# A minibinder against a DUF3284 protein from Dolosigranulum pigrum

The surface covered by this binder combined a sheet, with both greasy and polar side chains, and neighboring helices and loops rich in lysine and arginine. It belonged to a DUF3284 domain-containing protein from Dolosigranulum pigrum. Every structure and binding effect here was calculated, and none was measured.

Target sequence: MYVEKEYSISAREFFAVISNSSKADYYKNTGKVLDLDGEITGINYYKKFGKKNKNSVEVILREYEPNSKYKSEIISTRGTQIIVFNIDELRSERIFVTYTEKVTDLDFFKKLNYILLFPLMKKKLKDRMISQLDIIAKQAKANKKRLGDKK

Starting binder, 63 residues: MKEEIKKVAKKAMKKDDEIYEKAKKDAKGGDGSYILNIFVVVFFNYLEFQDKLTKLWKKLLKE

In silico complex, binder last:
Amino acid sequence: MYVEKEYSISAREFFAVISNSSKADYYKNTGKVLDLDGEITGINYYKKFGKKNKNSVEVILREYEPNSKYKSEIISTRGTQIIVFNIDELRSERIFVTYTEKVTDLDFFKKLNYILLFPLMKKKLKDRMISQLDIIAKQAKANKKRLGDKK
Amino acid sequence: MKEEIKKVAKKAMKKDDEIYEKAKKDAKGGDGSYILNIFVVVFFNYLEFQDKLTKLWKKLLKE
């Protein structure tokens, strides 16, 4: 599944929301501070969530190119989610963002369900993916305003 | 069969909307720490939906 949208912010401002969220999530789940200036690609951690932290996944940061690309895998016993952000700077304060979401390691019945239901759910899934991009962009704009106010 | 599949799909879409609205409220908190958590929660809702459809398939094939 693939969506794309342009935003009137810089690549650094958009990417910073993603990278800081990774740092916060890494700290929350490991107690360690992720060094965003260090070697991040290949770092993994286990994330617990849901009621009483019953659910667990492995998160692997597969690709990390500052201000340009972020790819992670979210691995569970029932399937694997792959998320990819690509950011192209069209010009100063104008970016083109590509967001890819893929699910792999599905059994036969889940593959069958996907084929039968995808036409029914495609628009809803794309609308949700766009909304998730919009949340990131909104946070980036809020951060930019706060920094600009401080000069 | 087709109508039952549509009903399960509508339930999953409604739950996805609820997760998304909660995620918007959590993101409004300003620190951004929960942004990536949304992807995991939505992913697991999708897996739960898939499990329900698989059970429906197995029930219908048995009959």

The binder had two helices joined by a loop. Its first helix formed salt bridges to target K124 and R128, while its second laid F39, V40, F43 and F44 against the sheet. Each trial was built on the best design so far and compared with it.

## Trial 1: G32A, Y34W, F39Q and V40A

These mutations together improved predicted binding and were kept. Binder Y34 had lacked a steady partner, whereas W34 lay against target I135, I136 and Q139 and hydrogen-bonded to Q139. On the sheet, Q39 gave up much of the phenylalanine's packing but hydrogen-bonded to target Y99, and the smaller A40 lost target I74. In the loop, A32 preserved a backbone hydrogen bond to target S21. The tryptophan's broad ring was a plausible contributor, though no mutation was isolated.

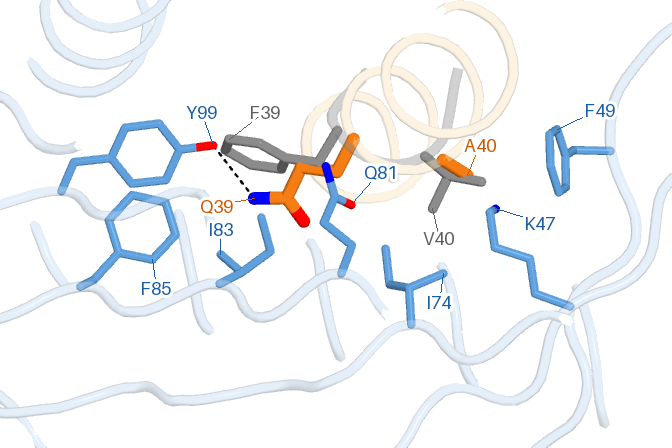
F39Q and V40A near target K47, F49, I83 and Y99, with old side chains gray, new ones orange and target residues blue. The close-ups each come from a single predicted structure, whose polar contacts are dashed; a bond that most other predictions lack is treated as absent in the text.

## Trial 2: I35V, L47F, E48V and F49L

This set ranked worse and was dropped. Shortening binder I35 cost contacts with target V17, I18 and I136, although valine picked up target F85. Binder L49 no longer reached target M121. Binder F47 met target R78 as leucine had, and V48 found no lasting partner. Smaller side chains at 35 and 49 may have filled their hydrophobic sites less well.

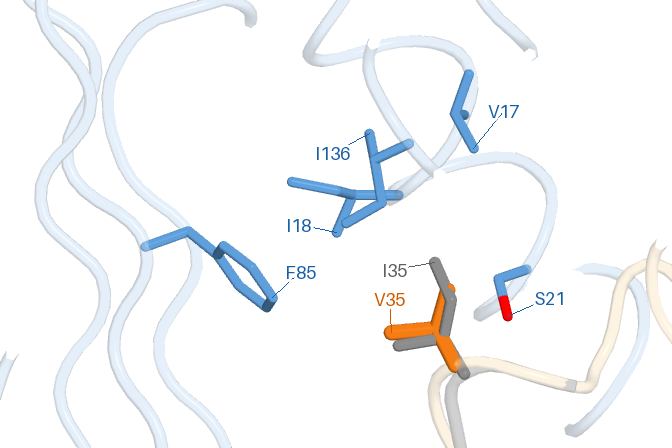
I35V among target V17, I18, S21, F85 and I136.

## Trial 3: L36K, V41M and Q50N

The calculation favored this combination, which became the best design so far. Binder K36 left target S21, stayed beside D25, and reached V59 and S72, hydrogen-bonding to the serine. A positive charge may have suited the acidic D25, though no salt bridge appeared. Binder M41 kept the valine's contact with target F49, and N50 retained a hydrogen bond to target N113 while losing one to the backbone of target K110.

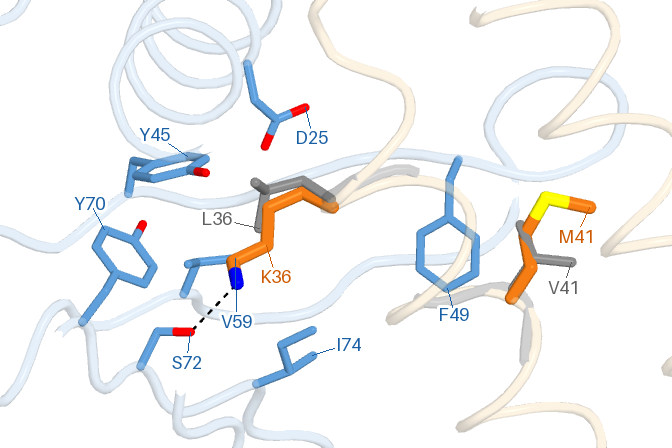
L36K and V41M with target D25, F49, V59 and S72.

## Trial 4: N50D and T54I

The pair was predicted to be beneficial and was carried forward. Both old side chains, in the second helix, had hydrogen-bonded to target N113, and both bonds disappeared. Instead, binder D50 formed a salt bridge with target K110, and I54 shifted from target F109 to D107. Placing an acid beside a lysine could explain the gain, but the isoleucine may have shared in it.

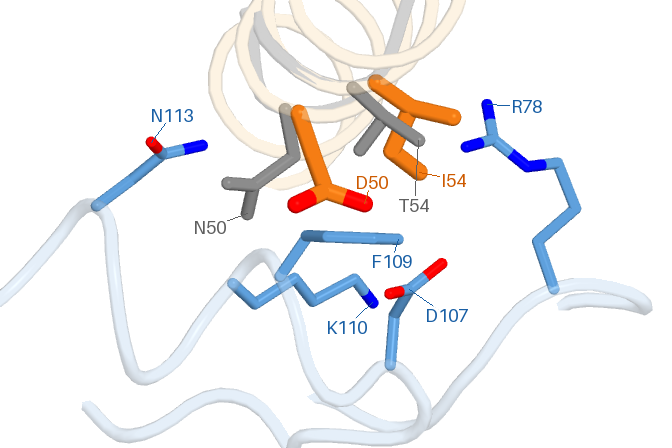
N50D and T54I beside target D107, F109, K110 and N113.

## Trial 5: A9Y, A32G and L53R

Predicted binding was sharply reduced, and the mutations were discarded. In the first helix, Y9 touched target M121 where alanine had touched L117. Binder R53 kept the leucine's neighbors and added a hydrogen bond to target N113, while G32 still bonded to target S21. Elsewhere, binder S33, I38 and A40 lost contacts. A charge beside the greasy target L117, or a looser loop, might have been responsible.

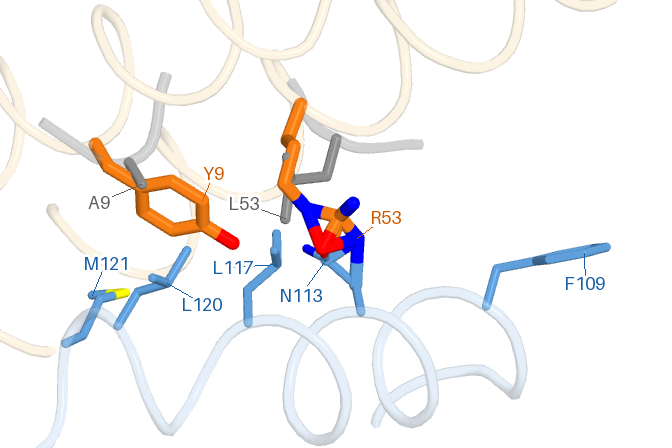
L53R and A9Y near target N113, L117 and M121.

## Trial 6: M13S, D50N and L61Q

By the score, this variant was far inferior, so it was set aside. Binder M13 had nestled among target M121, K124 and L125, whereas serine only grazed the first two. Binder N50 gave up the salt bridge to target K110, and Q61 lost the leucine's contact with target F109. Hydrophobic packing and a charge pair went together, so their costs could not be separated.

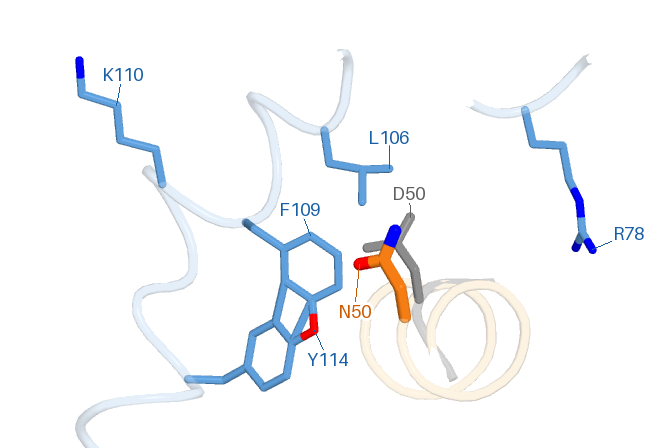
D50N near target L106, F109 and K110.

## Trial 7: D16S, K36A and I54T

The calculation strongly disfavored these mutations, and none was kept. Serine at binder 16 removed the salt bridge to target R128, and A36 could not hydrogen-bond to target S72. Binder T54 left target D107 and recovered its earlier contacts with F109 and N113. The lost charge pair was one reasonable suspect among these changes.

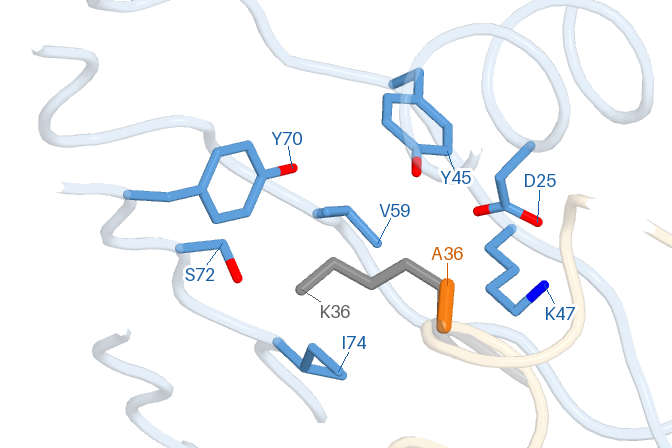
K36A with target D25, V59 and S72.

## Trial 8: A32G and M41K

This pair ranked much worse and was dropped. Binder M41 had rested on target F49, but lysine scarcely reached that ring, perhaps because its charged tip preferred water. Glycine again preserved the backbone bond to target S21. Both variants restoring G32 had fared badly, hinting that a more flexible loop was costly, but both carried other mutations.

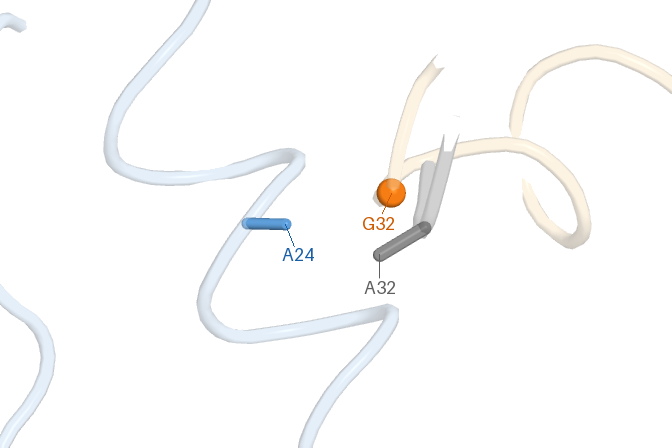
A32G beside target A24.

## Trial 9: F43L and W57F

Predicted binding was essentially unchanged, and the best design so far stayed in place. Binder L43 held on to target I74, Q81 and V103 but let go of S76, G79 and T80. Binder F57 lost the tryptophan's contacts with target F109, L112 and N113. Those contacts apparently counted for little, unless the two mutations offset each other.

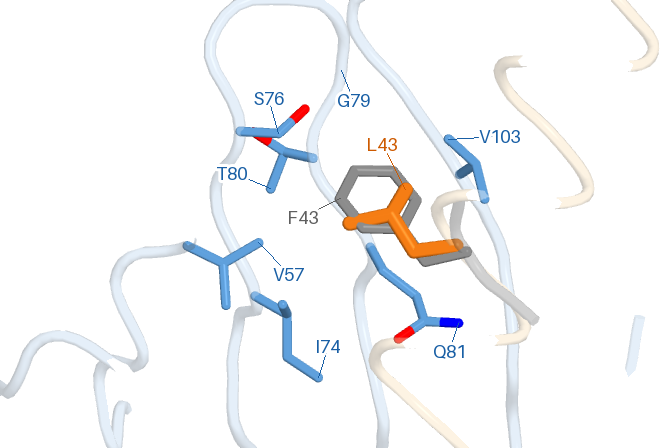
F43L against target I74, S76, G79, T80, Q81 and V103.

## Trial 10: D17S, F43R and L61M

These mutations were predicted to be strongly deleterious and were not retained. Of the phenylalanine's partners on the sheet, binder R43 kept only target Q81. Since leucine had been tolerated, the site probably needed a nonpolar side chain against target I74 and V103. However, binder S17 also lost the salt bridge to target K124, which could have mattered. Binder M61 still touched target F109.

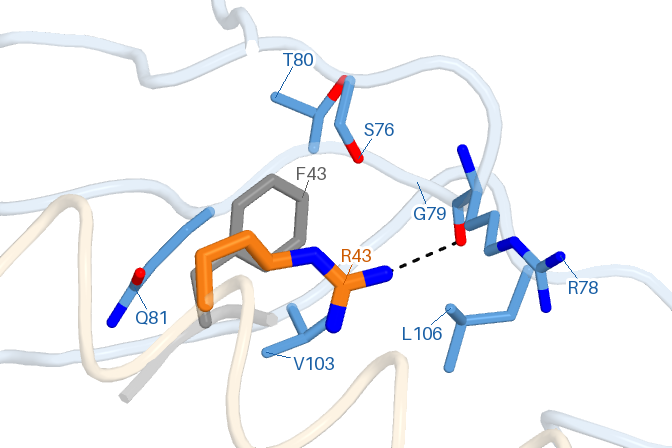
R43, introduced by F43R, near target S76, Q81 and V103.

## Trial 11: A27N, N37D and F44Y

This variant ranked far worse and was discarded. The calculation could not place it reliably on the target, so its new contacts were unknown. Beforehand, binder A27 had brushed target I135 and Q139, N37 had hydrogen-bonded to target K47, and F44 had covered target F49, N55, V57 and S76. The contacts could not reveal which mutation was at fault.

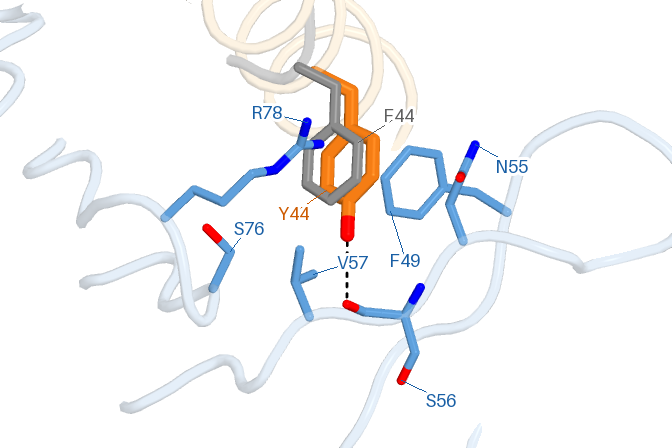
F44Y with target F49, N55, V57 and S76.

## Trial 12: K36P

Proline alone improved predicted binding, giving a new best design so far. Binder 36 lost its hydrogen bond to target S72 and now lay against target S21 and D25. Next door, binder I35 gained contact with target V17 and regained its backbone bond to S21, though binder Q39 lost its bond to target Y99. Position 36 sat in the first turn of the second helix, where proline fits well and may have steadied the backbone.

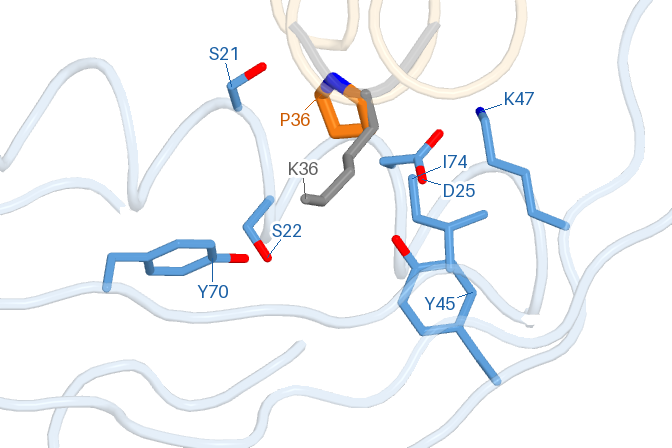
K36P near target S21, S22 and D25.

## Trial 13: E48M and D50P

Predicted binding was greatly reduced, and the pair was dropped. Binder M48 only skimmed target R78, as glutamate had. Binder D50, by then touching target L106 and K110 without a salt bridge, gave way to a proline touching K110 and N113. Binder M13, F43 and Y46 also lost contacts. This proline fell mid-helix, where it may have distorted the backbone, and the pair also removed acids from a basic neighborhood.

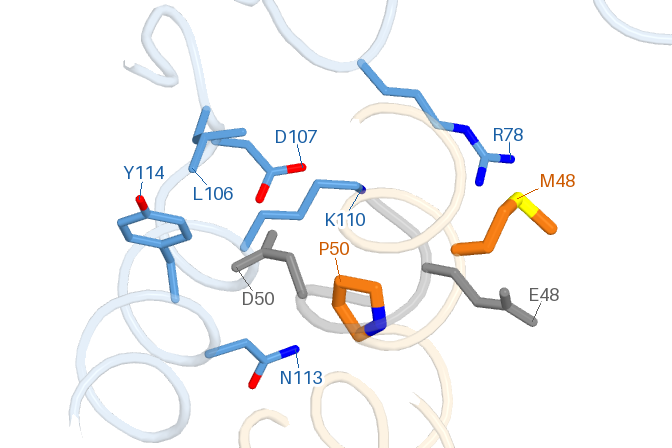
D50P and E48M near target R78, L106, K110 and N113.

## Trial 14: F44I

The mutation was predicted to be neutral and was not adopted. Isoleucine kept target F49 and N55 but lost V57 and S76, while binder Q39 recovered its hydrogen bond to target Y99. A smaller hydrophobic side chain seemed sufficient on this part of the sheet.

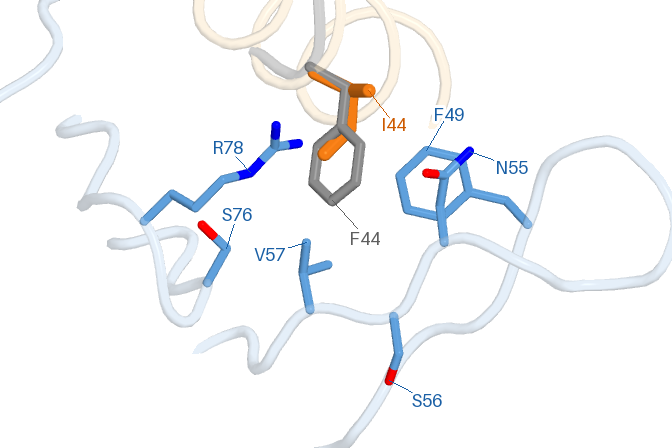
F44I against target F49, N55, V57 and S76.

## Trial 15: F49Y

This single mutation was heavily disfavored by the calculation and was not kept. Binder F49 had touched target Y114 and M121, whereas tyrosine touched L117 and M121. Binder M13 also lost target L125, and binder I54 lost target D107. The added hydroxyl found no hydrogen-bond partner on the target and may have fitted poorly in this largely nonpolar site.

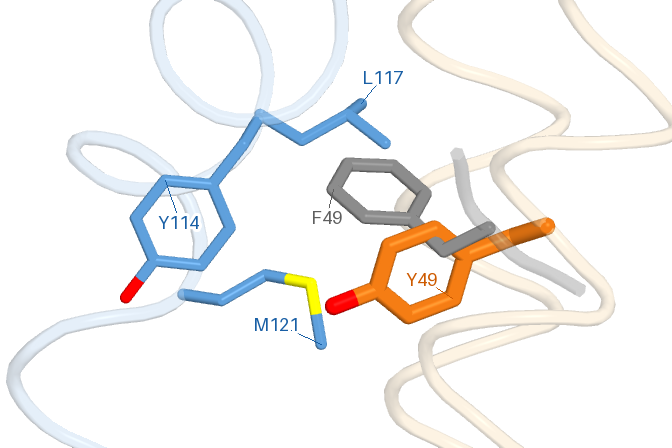
F49Y among target Y114, L117 and M121.

## Trial 16: F43L

On its own, this mutation left predicted binding about the same, so phenylalanine stayed. Leucine again held target I74, Q81 and V103, while losing V57, S76, G79 and T80. As in trial 9, the ring's extra reach appeared dispensable.

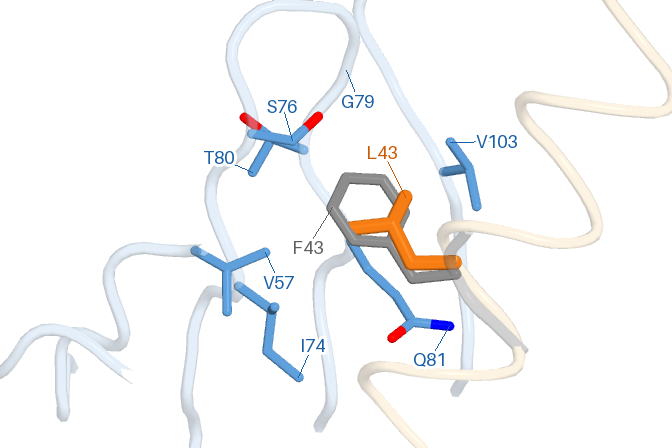
F43L with target V57, I74, S76, Q81 and V103.

## What this target wants from a binder

The overall best design came from trial 12. It ranked far better than the start, with a confidently predicted interface, and carried G32A, Y34W, L36P, F39Q, V40A, V41M, Q50D and T54I.

Final binder: MKEEIKKVAKKAMKKDDEIYEKAKKDAKGGDASWIPNIQAMVFFNYLEFDDKLIKLWKKLLKE

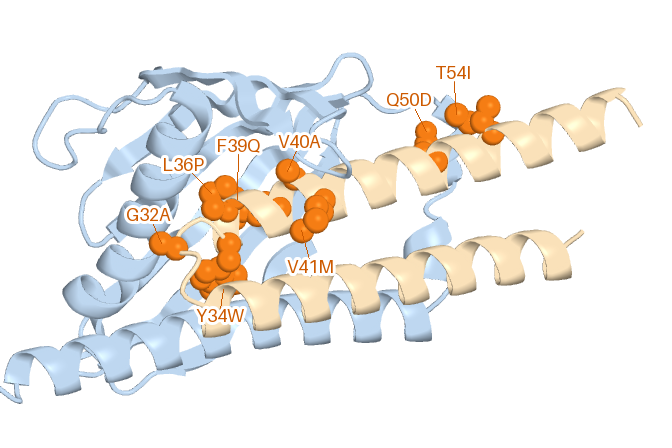
The final complex, with the target pale blue, the binder pale orange and side chains that differ from the start as orange spheres.

The predictions favored a hydrophobic second helix across the sheet. Binder 43 faced target I74 and V103 and accepted phenylalanine or leucine, while binder 44 faced target F49 and accepted phenylalanine or isoleucine. The clearest preferences, from single mutations, were proline over lysine at binder 36 and phenylalanine over tyrosine at binder 49, beside target M121.

With less certainty, because they were changed in groups, the predictions favored binder W34 and I35 against target I136, M13 against target M121 and L125, A32 in the loop, and M41 and I54 in the second helix. They also leaned toward acids at binder 16, 17 and 50, near target R128, K124 and K110.

The calculations argued against a hydroxyl at binder 49 and, more tentatively, against positive charges at binder 41, 43 and 53, glycine at 32, and proline in the middle of the second helix.